Q: The target is the flagellar protein FliS from Actinomycetes: MASDDARARYLSDRVLTASPAQRVVMLYDRLGLDITRARAAHEADDATLAATHVSHAVQIVAELRSSLNITTWKGAQDLASLYSYLLVKLLDAGRPEGAELLPHLATIVLDLRTAWGQAADDLSDERTHAAGGHLAGRVA

The starting nanobody, numbered sequentially, is: QVQLQESGGGLVQAGGSLRLSCAASGSTIRHLIVGWYRQAPGKQREFVAISLLRSSYDAGSVKGRFTISRDNAKNTVYLQMNSLEPEDTAVYYCNVLRGFREYWGQGTQVTVSA

Folding the sequences together gives this model.
Amino acid sequence: MASDDARARYLSDRVLTASPAQRVVMLYDRLGLDITRARAAHEADDATLAATHVSHAVQIVAELRSSLNITTWKGAQDLASLYSYLLVKLLDAGRPEGAELLPHLATIVLDLRTAWGQAADDLSDERTHAAGGHLAGRVA
Amino acid sequence: QVQLQESGGGLVQAGGSLRLSCAASGSTIRHLIVGWYRQAPGKQREFVAISLLRSSYDAGSVKGRFTISRDNAKNTVYLQMNSLEPEDTAVYYCNVLRGFREYWGQGTQVTVSA
């Protein structure tokens, strides 16, 4: 009971105070989960379910890429290149013959999550990074 | 905060090889996204290759002739360029993405003569 109340307050505070970088990390975590579920579906020979999880993963990458378009800045080229690559490869990975792509894509997502996790922690703890430094809020 | 210094450019004949270096200071790059880009005269800057912690990939335009690598102990990223063509002539830039901040080097000129 007490741990549930403290956990609920902790989670609510994280959502309400999530930095732009933390929101990106949350999207990477969802993307990673979709890839894990797509791999499991392929191993169970359930092509329809695998395609469903890959379709959700594509929507997450599209949302991430759309955030770059809103905040267009010349420093976003690495992310634009990465998201384009992920979109192309995920479309192939929804089919049984493309299932072997999923481990490679999972590694890329984990590497992205690692890079952004450090940035999110820094911004959450810092006063030197003003609000408005996130991808969505940096329209030039 | 992160400072980048490219080196290793120069003049090379077609078919030759160069290795570019990007030395970083002010922060470790181990877990960061590092990229190489190039800009030829009169053209937009274009993607060449990206390295992450355990993965990397390159642009289709370089046809697998370029390999990005890193030495985390030296906090340095490399671009090995093989089978160079005159069309590879450009200023080559490295960058590092740390959260929403990208850090760029000043660039190093690569000139490939016929």

A: All structures and binding effects here are predicted by computation, not measured.

Q: Round one is L52→T/Y57→K/N95→A. In the binder's CDR2, L52 rests on target D111 and L112, and Y57 on L82 and Y85; in CDR3, N95 hydrogen-bonds to target D78. Does this mature affinity?

A: No, predicted affinity erodes sharply, and no reliable pose emerges. Lost nonpolar packing and the lost hydrogen bond could each contribute. The start remains the reference, the best design so far.

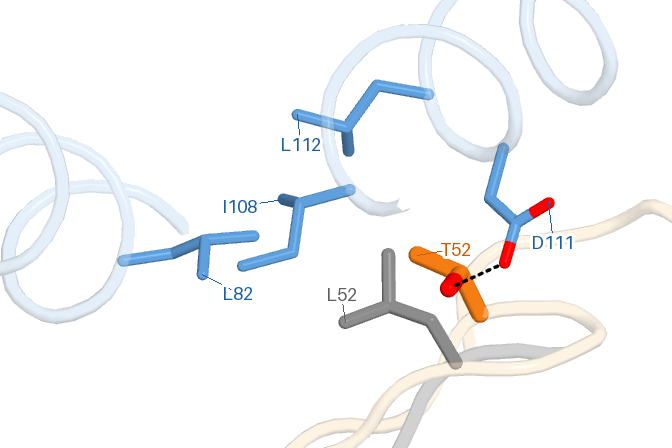
L52→T near target D111 and L112, with the old side chain gray, the new one orange and target residues blue. Each close-up shows one of several predicted models, with close polar atoms joined by dashes; the text follows the consensus of the predictions, so the two can differ.

Q: How does R54→K/R101→K/E102→P fare? Binder R54 touches target L110 and salt-bridges to D111, R101 has no steady partner, and E102 lies against target W73 and G75, near the like-charged D78.

A: Far worse in the prediction, with no dependable placement. Lysine keeps the charge but not arginine's hydrogen-bonding geometry, and proline may distort CDR3.

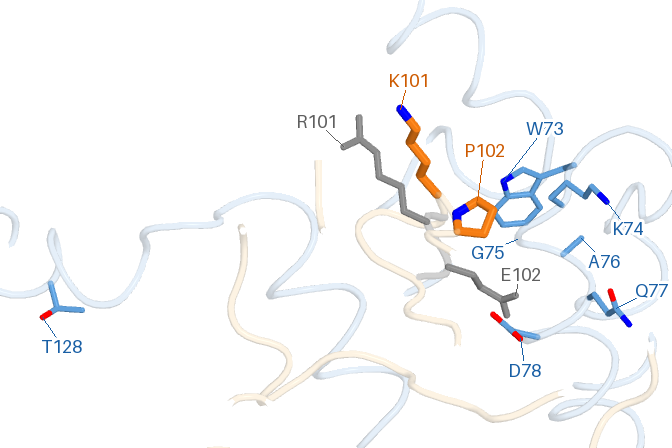
E102→P and R101→K near target W73, G75 and D78.

Q: Is G35→K/L52→R/R101→K a downgrade? Binder G35, in CDR1, grazes target D78, while L52 and R101 sit as before.

A: Yes, a large predicted downgrade, without a settled pose. Positive charges might seem suited to target D78 and D111, but these long side chains may not fit.

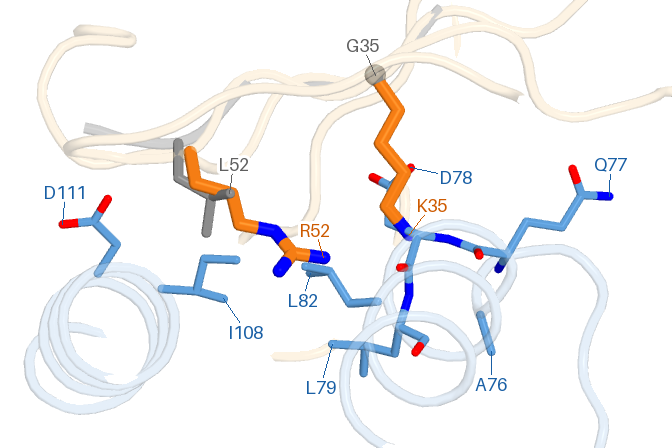
L52→R and G35→K overlaid on the reference pose, near target D78, L82 and D111.

Q: What's the verdict on L53→F? This CDR2 leucine only brushes target D111.

A: Unfavorable: much weaker predicted binding and no trustworthy pose. So faint a contact doesn't explain it; perhaps the ring disturbs the loop.

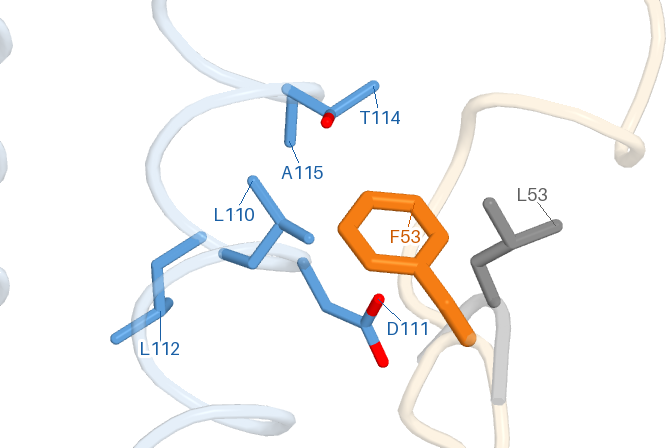
L53→F overlaid on the reference pose, near target D111 and T114.

Q: Consider T28→S/H31→Y/F100→Y. In CDR1, T28 has no steady contact and H31 leans on target T114; in CDR3, F100 sits against target P20, A21 and W116. Does this raise, lower or preserve binding?

A: It raises predicted binding and becomes the reference. Binder S28 stays free, Y31 still meets T114, and Y100 packs against P20 and W116 while hydrogen-bonding to P20's backbone. Either tyrosine might improve the fit, but this round cannot separate the edits.

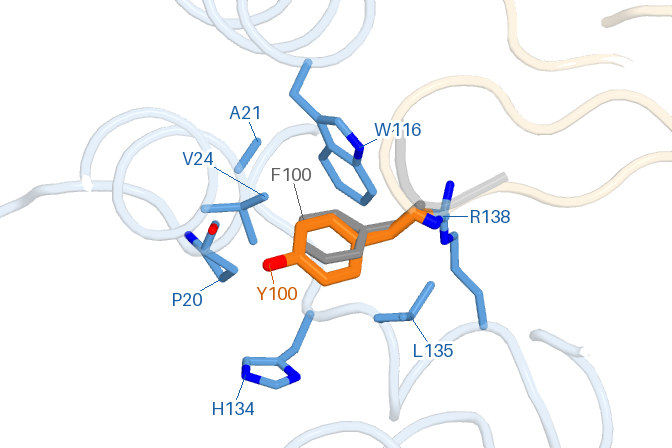
F100→Y near target P20, A21 and W116.

Q: Would I50→V/L52→A/Y100→R hold the target more firmly? Binder I50, in CDR2, contacts target D78, L52 covers D111 and L112, and Y100 lies against P20 and W116.

A: No, far less firmly in the prediction, which finds no convincing pose. Shrinking the CDR2 residues probably leaves gaps, and arginine puts charge against a nonpolar patch.

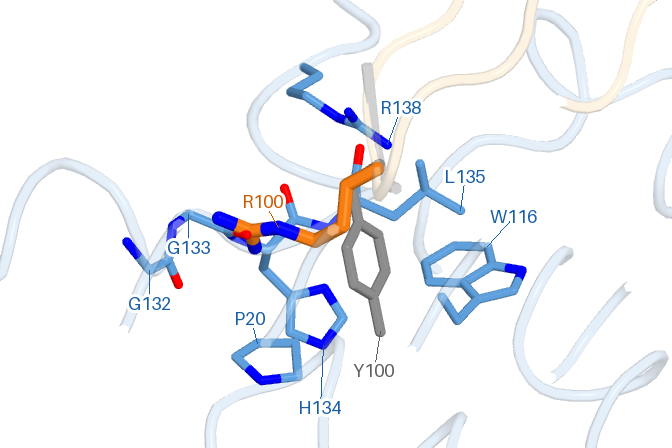
Y100→R overlaid on the reference pose, near target P20 and W116.

Q: Is Y31→H/R101→D/E102→D affinity-maturing? Binder Y31 meets target T114, R101 now touches R138, and E102 contacts G75 and bonds to A76's backbone.

A: No, predicted affinity drops steeply and the pose is unresolved. Aspartate may be too short for that backbone bond, added negative charge may suit this acidic target poorly, or the tyrosine may be missed.

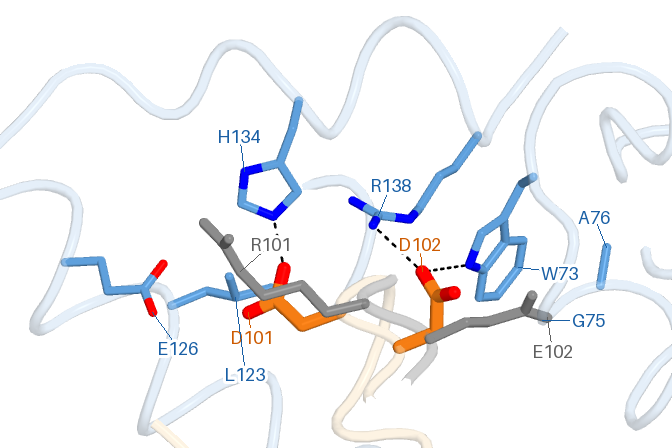
E102→D and R101→D near target G75, A76, E126 and R138.

Q: How does L53→M/G99→V/R101→A compare with the reference? Binder L53 skims target D111, G99 in CDR3 skims W116 and A119, and R101 touches R138.

A: It is predicted to fare much worse, with no clear pose. These modest contacts explain little, though valine may restrict a bend that glycine allows.

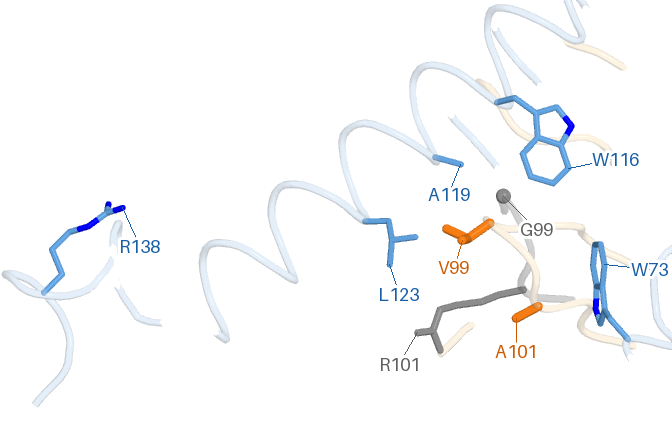
G99→V and R101→A near target W116, A119 and R138.

Q: Is Y100→F a downgrade? It removes the hydroxyl from the binder ring that packs against target P20 and W116 and bonds to P20's backbone.

A: No, the prediction is essentially a lateral move, so the reference keeps Y100. F100 touches target P20, W73 and W116, and binder S55 picks up target I108. The hydrogen bond looks dispensable, which suggests round five's gain owes more to the CDR1 edits.

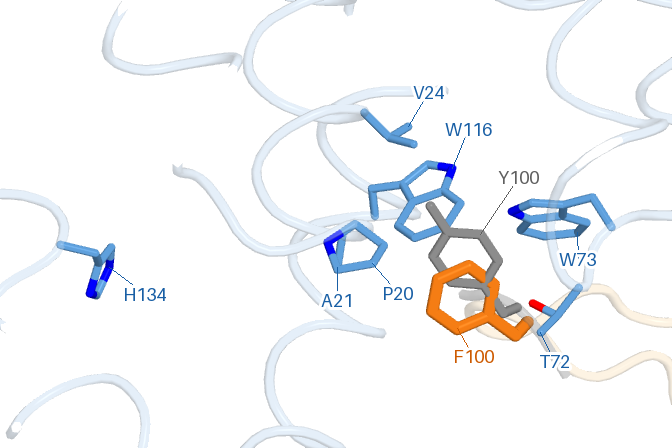
Y100→F near target P20, W73 and W116.

Q: What's the verdict on G99→P/Y100→K/E102→D? In the binder, G99 grazes target W116 and A119, Y100 meets P20 and W116, and E102 bonds to A76's backbone.

A: Unfavorable: predicted binding is far weaker, with no secure placement. CDR3 loses flexibility, an aromatic ring and reach together, and any of these could matter.

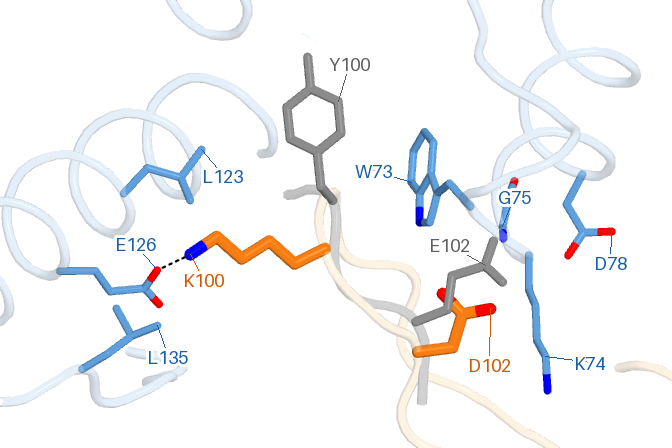
Y100→K and E102→D near target W73, G75 and D78.

Q: Consider L52→Y/R54→Y/Y100→D. Binder L52 packs against target D111 and L112, R54 salt-bridges to D111, and Y100 rests on P20 and W116. Which way does binding go?

A: Far lower in the prediction, with no credible pose. Tyrosine cannot keep the salt bridge, and aspartate probably suits the nonpolar patch poorly.

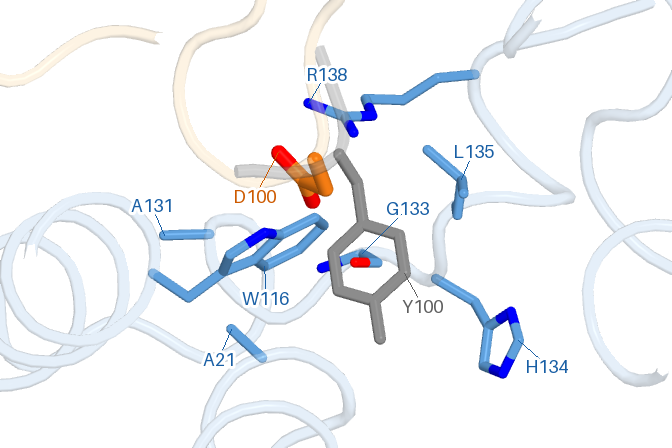
Y100→D overlaid on the reference pose, near target A21 and W116.

Q: Would Y31→G/L53→I/S55→N grip more firmly? Binder Y31 leans on target T114, L53 brushes D111, and S55 hydrogen-bonds to D111 through side chain and backbone.

A: No, the predicted grip is much looser and the pose uncertain. Glycine gives up side-chain packing, and the larger asparagine may upset the bonding around D111.

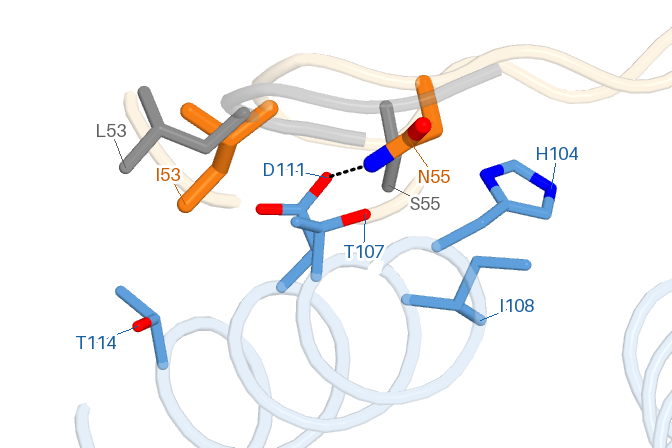
S55→N and L53→I near target I108, D111 and T114.

Q: Does L97→R mature affinity? This CDR3 leucine packs against target L79.

A: Yes, predicted affinity improves, making this the reference. R97 keeps the L79 contact and salt-bridges to target D78. The pose shifts, letting binder framework residues R45 and F47 form backbone hydrogen bonds with target Q77, which F47 also packs against. Arginine likely helps by giving D78 a polar partner while its long stem still covers L79.

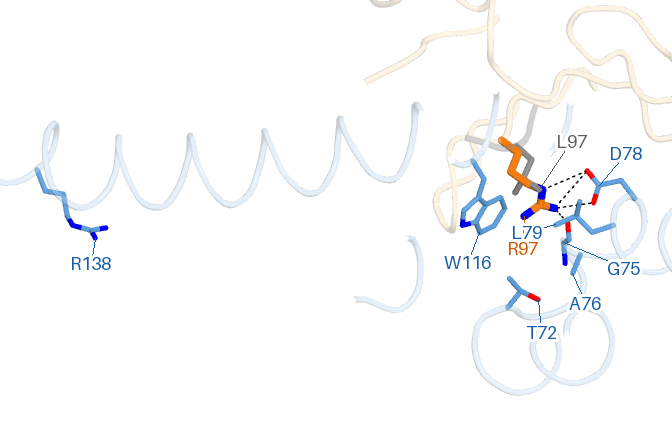
L97→R near target D78 and L79.

Q: How does Y57→I/D58→Y/R97→N fare? Binder Y57 now bonds to target S81 and packs against S81, L82 and Y85. Its CDR2 neighbor D58 has no steady partner, and R97 pairs with target D78 and touches L79.

A: Better in the prediction, so it becomes the reference. I57 keeps target L82 and Y85, which Y58 just grazes. N97 contacts target A76 and D78, trading the salt bridge for a bond to D78's backbone.

The pose shifts again: binder R45 and F47 release target Q77, Y37 bonds to its backbone, and I33 settles against target D78 and L82. This reseating may outweigh the lost salt bridge, though no edit can be credited alone.

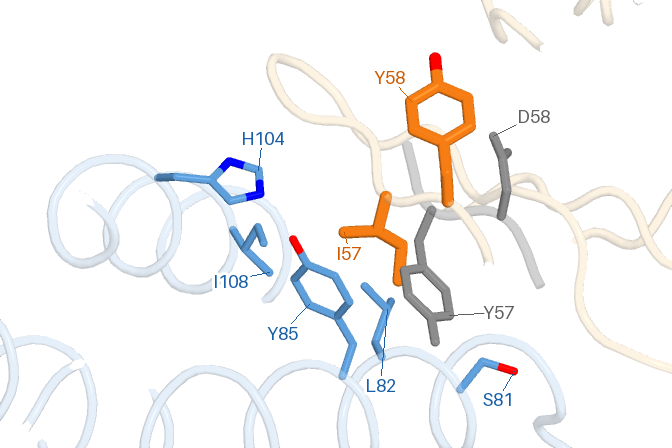
Y57→I and D58→Y near target S81, L82 and Y85.

Q: Is L52→M/R98→S/G99→E a downgrade? Binder L52 now lies against target L82, I108 and D111. In CDR3, R98 touches target A119 and salt-bridges to D122, while G99 skims L79, W116 and A119.

A: Yes, a large predicted downgrade, lacking a reliable pose. Serine cannot keep the salt bridge, and glutamate brings charge beside nonpolar residues; methionine's share is unclear.

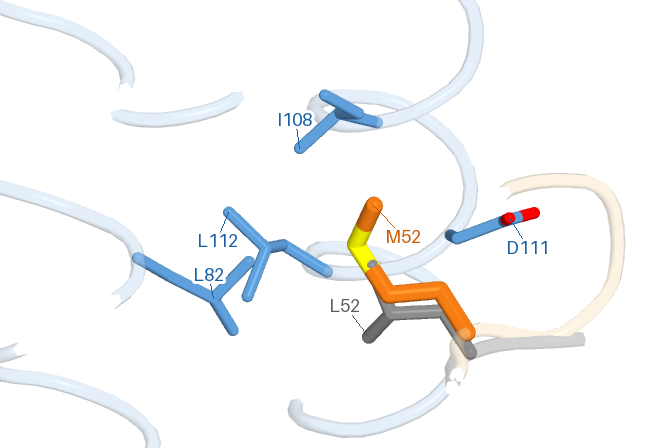
L52→M overlaid on the reference pose, near target L82, I108 and D111.

Q: Which design is best overall?

A: Round fourteen's, carrying T28→S/H31→Y/Y57→I/D58→Y/L97→N/F100→Y. It is predicted to bind far better than the start, with a confidently modelled interface: QVQLQESGGGLVQAGGSLRLSCAASGSSIRYLIVGWYRQAPGKQREFVAISLLRSSIYAGSVKGRFTISRDNAKNTVYLQMNSLEPEDTAVYYCNVNRGYREYWGQGTQVTVSA

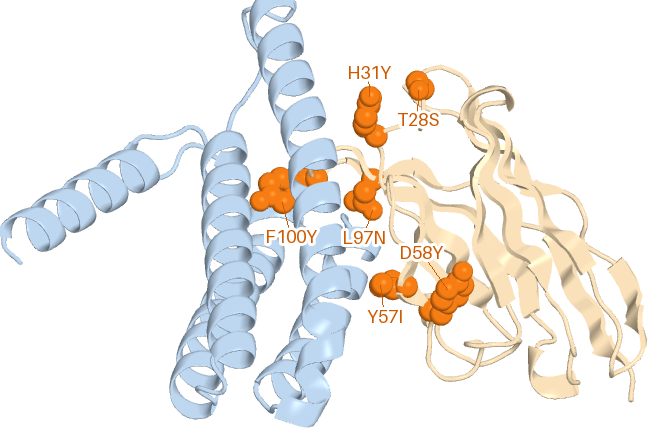
The final complex, with the target pale blue, the binder pale orange and side chains that differ from the start as orange spheres.

Q: What does this target want from a binder?

A: The predictions favor polar partners for its acidic helix residues: binder R54 and S55 at target D111, R98 at D122, and R101 at E126. Around target D78, they favor Y37 and a hydrogen-bonding residue at binder position 97, either arginine or asparagine, with E102 reaching the nearby backbone of target A76 and Q77.

They also favor nonpolar packing: binder I33, I50, L52 and I57 around target L82, and Y31 against T114. Binder position 100 suits an aromatic ring beside target W116, with tyrosine and phenylalanine about equal where compared. In the final pose, that ring also meets target L68, T71, T72 and L79.

The predictions disfavor phenylalanine at binder position 53. They also argue against charge at 100, replacing L52, R54 or G99, and shortening E102, although those edits come only in combinations, so their individual costs remain uncertain.